The target is a bacterial transcriptional regulator, possibly a single domain of it.

Target sequence: MQASAIRRVRGRVAVLKALAHPVRVQLIEQLSRGERCVCEIHAIVGSDLTTVSKHLSVLKSAGLVSDERRGQQVFYTLLVPCLNSFVECVDAVVSRRLSEALEARGMTLEATKR

Starting binder, a 78-residue minibinder: SEEARRAAIRANKILYSDLEIALAEHRVELAEKRAERERNGGPGDPDLEQDIRDNEDDIATVLEWLDAVAARIEELES

Predicted structure:
Amino acid sequence: MQASAIRRVRGRVAVLKALAHPVRVQLIEQLSRGERCVCEIHAIVGSDLTTVSKHLSVLKSAGLVSDERRGQQVFYTLLVPCLNSFVECVDAVVSRRLSEALEARGMTLEATKR
Amino acid sequence: SEEARRAAIRANKILYSDLEIALAEHRVELAEKRAERERNGGPGDPDLEQDIRDNEDDIATVLEWLDAVAARIEELES
Repeated sequence: MQASAIRRVRGRVAVLKALAHPVRVQLIEQLSRGERCVCEIHAIVGSDLTTVSKHLSVLKSAGLVSDERRGQQVFYTLLVPCLNSFVECVDAVVSRRLSEALEARGMTLEATKR
Repeated sequence: SEEARRAAIRANKILYSDLEIALAEHRVELAEKRAERERNGGPGDPDLEQDIRDNEDDIATVLEWLDAVAARIEELES
């Protein structure tokens, strides 16, 4: 494999590794709806600011989001909007696999249908 | 079109191969962190324990994405 091809594969793998985490998927979904300040992101994801900041840093280092300070606030913007379509595709498969696993065990939400 | 379908199959197969590399790299990284924990005499470093949990979550997510991409390839080929 030529050196330029190796660099392209490494670049793609780095992006995929940055995306593949539950918190980072949630961040991508939120940012796909528009830019958000750190305070809004923290409120949506949870109270653990250190964890959210860590994951935003991973996304930024991979080139998937940018940040911009506006006064006392920092705003994040998704740089690659098509990422959310990929995540939706994955969600569809996960939902199908969960339904299949519940069916195989004879489990449905029938207990709640009353 | 048939041309668009074949392009999508090729793209998804590349994505699958890249995800396999990502999985392998995450597994090596996890093994290294677990070896560090053992050298430390077990769980005692909360930062390392969090790093291990994050790494385990990374692996689980990549495995889900591998399944999704495989299912998409199968759909496109059918």

All structures and outcomes here are computed predictions, untested by experiment.

## Positions 26 and 57

With His26 to Leu and Asp57 to Glu installed, the binder is predicted to be superior to the starting design. Leu26, in helix 1, lies against target Lys17 as histidine did. In helix 2, Asp57 only grazes target His21 and Pro22, whereas the longer Glu57 rests on His21. Either swap may be responsible, and both enter the running best.

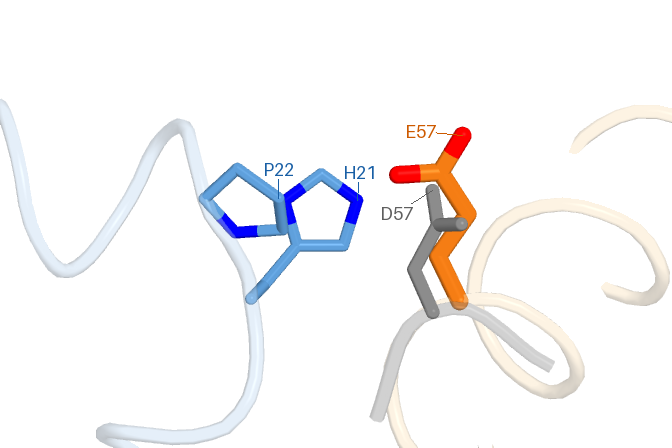
Asp57 to Glu beside target His21 and Pro22, with the old side chain gray, the new one orange and target residues blue. In every panel, a dashed line is a polar contact in that particular model; only those that persist from model to model count as bonds in the text.

## Positions 22 and 51

Versus the running best, the mutant with Ala22 to Gly and Asp51 to Gln is modelled as the weaker binder. Glycine lacks the methyl group that meets target Lys17, and neutral Gln51 gives up a salt bridge to target Lys54. Either loss could matter, and neither swap is kept.

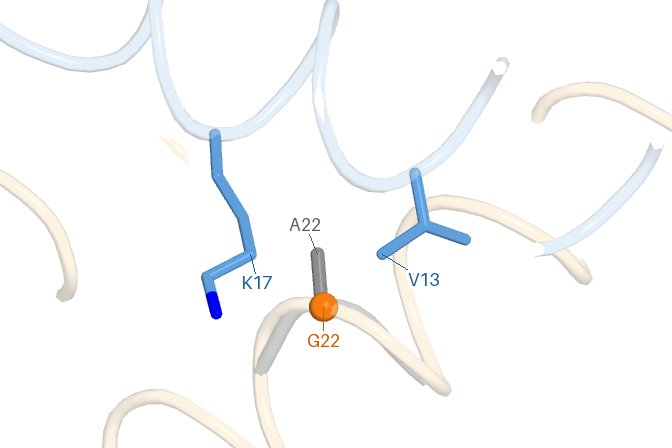
Ala22 to Gly near target Val13 and Lys17.

## Positions 15 and 57

After Leu15 to Asp and Glu57 to Tyr, the binder is predicted to bind far more loosely, and the model cannot place it reliably. Binder Leu15 normally lies against target Leu16, a nonpolar neighbor ill suited to a carboxylate. Tyrosine might also crowd target His21. Both swaps are dropped.

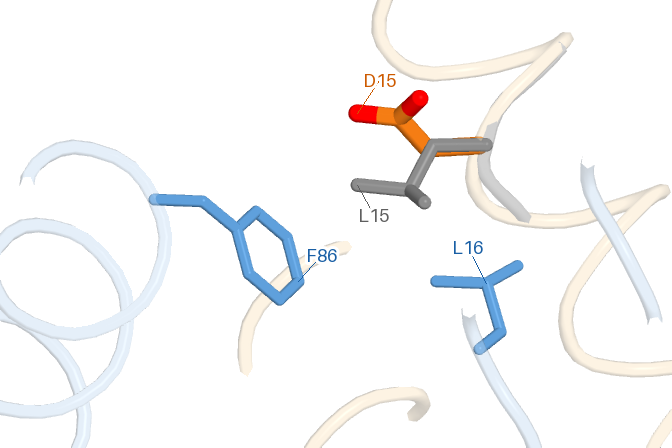
Leu15 to Asp, overlaid on the earlier pose, with target Leu16 and Phe86.

## Position 75

For Glu75 to Met, the model expects binding to hold. The helix 2 glutamate forms a salt bridge with target Arg96, which methionine merely brushes. That ion pair seems dispensable, but with nothing gained, Glu75 stays.

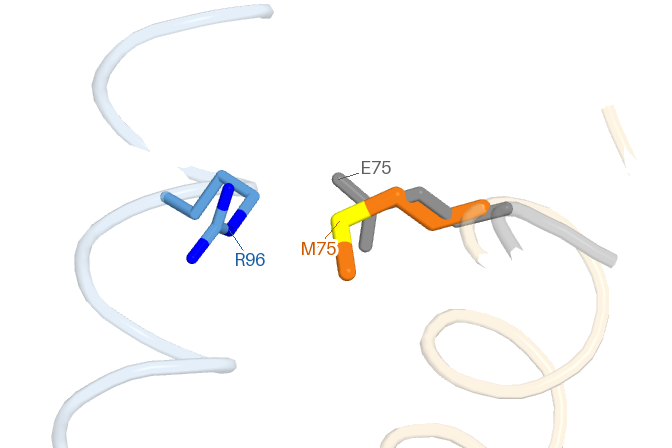
Glu75 to Met beside target Arg96.

## Positions 14 and 25

Looking at Ile14 to Thr with Glu25 to Asn, the predicted binding verdict is strongly unfavorable, and the docking becomes uncertain. Binder Ile14 has only a glancing contact with target Arg12, while Glu25 pairs with target Lys17. Losing that charge is a plausible cause, though both new residues also favor helices less. The pair is discarded.

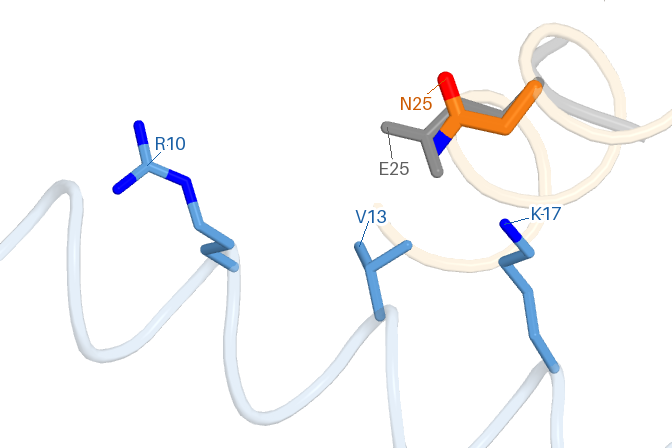
Glu25 to Asn with target Arg10, Val13 and Lys17.

## Positions 61 and 65

With Thr61 to Leu and Trp65 to Ala installed, the binder is expected to be greatly inferior, with no dependable placement. Binder Trp65 covers a hydrophobic patch of target Leu19, Ala20, Phe86 and Val90, which alanine could hardly span. Leu61 may also be too bulky where threonine meets target Ala20. Neither is retained.

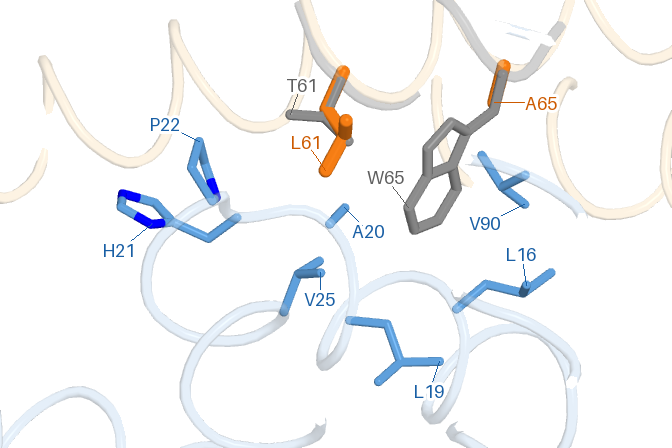
Trp65 to Ala and Thr61 to Leu, overlaid on the earlier pose, with target Leu19, Ala20, His21 and Val90 among their neighbors.

## Position 29

Versus the running best, the Glu29 to Ile mutant is predicted to be the weaker binder. Glutamate makes a salt bridge to target Lys17, while isoleucine finds no lasting partner. This lone swap suggests that the charge pairing is useful, and Glu29 remains.

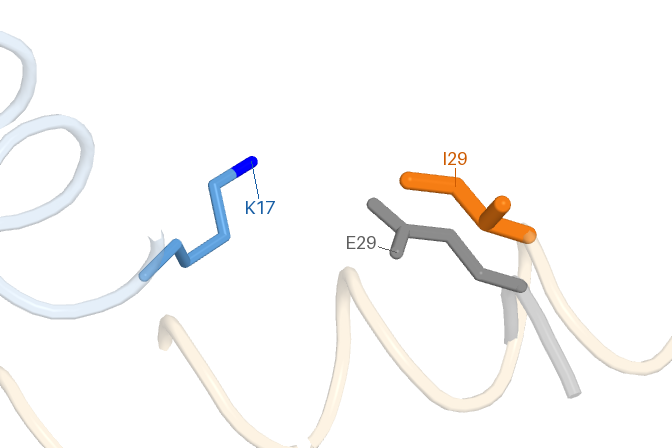
Glu29 to Ile near target Lys17.

## Positions 22 and 58

After Ala22 to Asp and Asp58 to Glu, the binder is expected to bind much more loosely, in no well-defined orientation. Binder Ala22 sits against target Lys17, perhaps too closely to admit even an oppositely charged replacement. Binder Asp58 touches target Ala20 and pairs with target Arg24, an arrangement that extra length could upset. Both swaps are left behind.

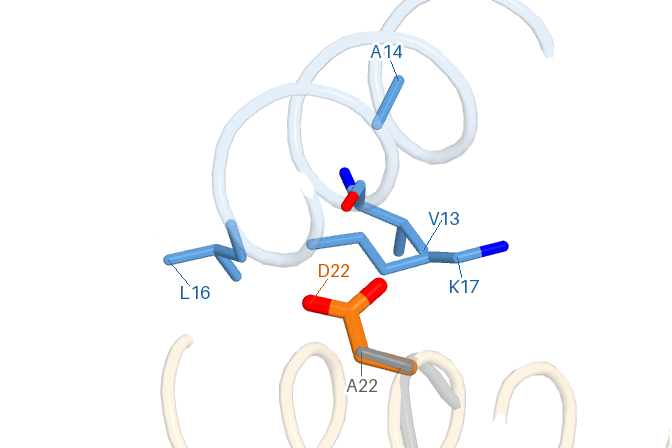
Ala22 to Asp, overlaid on the earlier pose, with target Val13, Ala14, Leu16 and Lys17.

## Positions 62 and 65

For Val62 to Ala with Trp65 to Phe, the model expects binding to rise. Binder position 62 skims target Ala20 either way. Phe65 keeps tryptophan's hydrophobic partners and adds target Val25. Elsewhere, binder Glu57 gains target Pro22, Thr61 meets target His21, and Asp67 pairs with target Arg97. The smaller side chains may together let helix 2 seat better, and both join the running best.

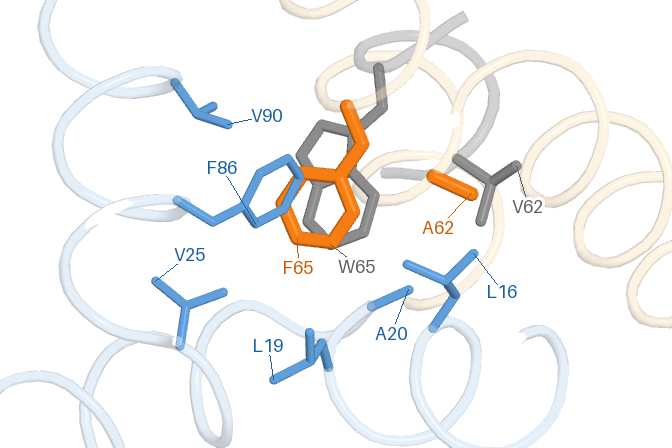
Trp65 to Phe and Val62 to Ala with target Leu16, Leu19, Ala20, Val25, Phe86 and Val90.

## Positions 21 and 65

Looking at Ile21 to Val with Phe65 to Val, the modelled binding verdict is sharply unfavorable, and no trustworthy complex emerges. Valine shortens the side chain facing target Val13 and removes the ring from the hydrophobic patch. Nonpolar character without sufficient size may be inadequate at either site. Neither swap is adopted.

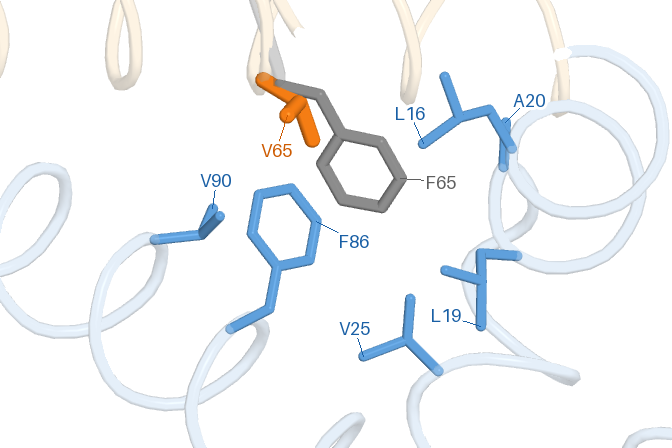
Phe65 to Val, overlaid on the earlier pose, with target Leu16, Leu19, Ala20, Val25, Phe86 and Val90.

## Positions 54 and 57

With Asp54 to Thr and Glu57 to Met installed, the binder is predicted to be roughly equivalent. Thr54 forfeits a hydrogen bond to target His21 and a salt bridge to target Lys54, which also loses binder Asp51. Met57 preserves the contacts with target His21 and Pro22, so reach may matter more than charge there. The running best is unchanged.

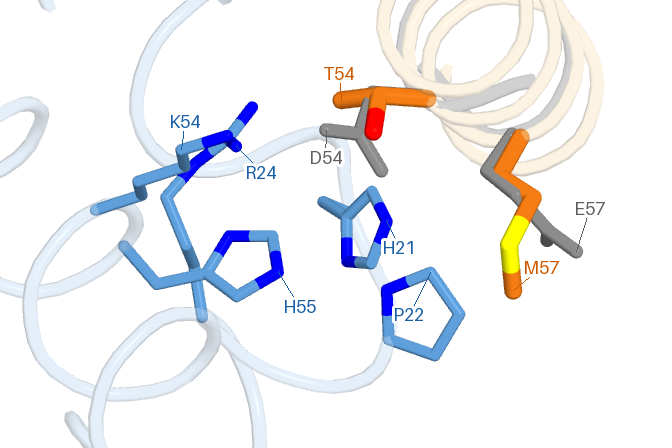
Glu57 to Met and Asp54 to Thr with target His21, Pro22, Arg24, Lys54 and His55.

## Position 65

Versus the running best, the Phe65 to Asn mutant is computed to be a far weaker binder, and its position on the target is unresolved. A small polar amide replaces the ring lying against target Leu19, Ala20, Val25, Phe86 and Val90. This single swap supports the inference that the patch needs a large hydrophobic partner. Phe65 stays.

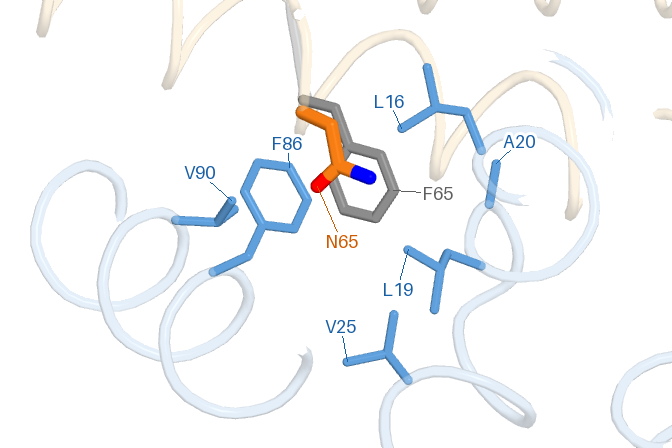
Phe65 to Asn, overlaid on the earlier pose, with target Leu16, Leu19, Ala20, Val25, Phe86 and Val90.

## Position 58

After Asp58 to Ser, the binder is predicted to bind more tightly. It trades a salt bridge with target Arg24 for a hydrogen bond to the backbone of target Ala20. A small hydroxyl may fit beside this loop more easily than a carboxylate, which is costly to strip of water. Ser58 enters the running best.

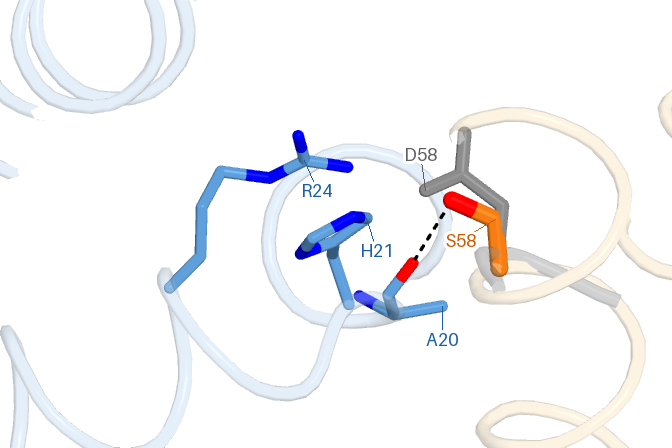
Asp58 to Ser with target Ala20, His21 and Arg24.

## Positions 64 and 67

For Glu64 to Asn with Asp67 to Glu, the model expects binding to hold. Binder position 64 stays marginal, skimming target Val90. Glu67 preserves the salt bridge to target Arg97 and also lies along that side chain, without evident benefit. Neither swap is carried forward.

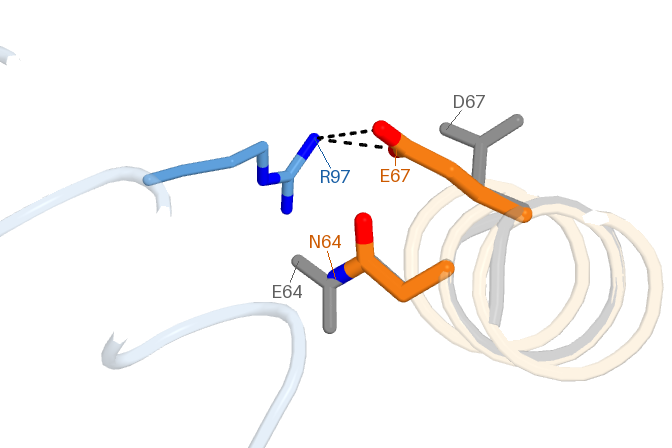
Asp67 to Glu and Glu64 to Asn with target Arg97.

## Positions 19 and 26

Looking at Leu19 to Tyr with Leu26 to Ala, the predicted binding verdict is heavily unfavorable. Tyr19 still meets target Leu16, but Ala26 no longer reaches target Lys17. Binder Asp54 also loses its hydrogen bond to target His21, and Phe65 loses target Val25, hinting that added bulk or lost support shifts the binder. Both leucines remain.

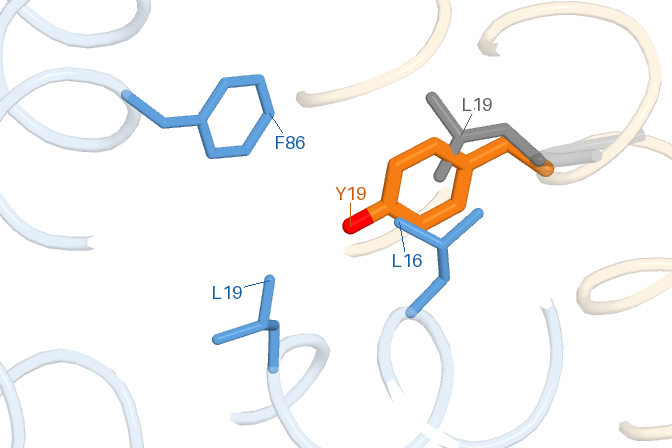
Binder Leu19 to Tyr with target Leu16, Leu19 and Phe86.

## Positions 31 and 60

With Ala31 to Asp and Ala60 to Pro installed, the binder is expected to be about equivalent. Neither position engages the target before or after, though binder Asp54 loses its hydrogen bond to target His21. Proline usually disrupts helices, and the contacts do not explain its tolerance in helix 2. Both alanines stay.

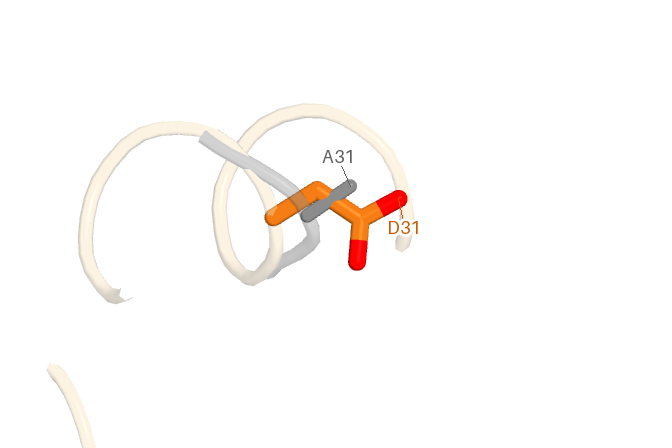
Ala31 to Asp, with no target residue near enough to draw.

## What the target wants

The overall best design carries His26 to Leu, Asp57 to Glu, Asp58 to Ser, Val62 to Ala and Trp65 to Phe. It is predicted to bind far better than the start, with a confidently modelled interface.

Final sequence: SEEARRAAIRANKILYSDLEIALAELRVELAEKRAERERNGGPGDPDLEQDIRDNEESIATALEFLDAVAARIEELES

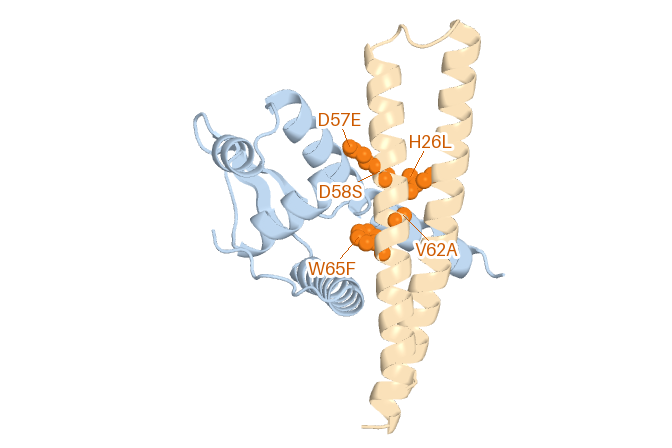
The final complex, with the target pale blue, the binder pale orange and side chains that differ from the start as orange spheres.

On binder helix 2, the predictions favor an aromatic ring at 65 against target Leu19, Ala20, Val25, Phe86 and Val90. Beside the target's Ala20 and His21 loop, they favor a small hydrogen-bonding residue at 58 and a long, flexible one at 57, with Thr61 alongside.

On helix 1, they favor nonpolar Leu15, Leu19 and Ile21 facing target Leu16 and Val13. Around target Lys17, the preferred set is compact Ala22, hydrophobic Leu26 and acidic Glu25 and Glu29. Of these helix 1 positions, only 29 is tested alone.

The predictions argue most clearly against a small polar residue at 65 and a nonpolar replacement for Glu29. Paired swaps also caution against shrinking the ring at 65 or placing charge at 15 or 22. Salt bridges to target Arg24 and Arg96 appear expendable, so an ion pair's value depends on where it sits.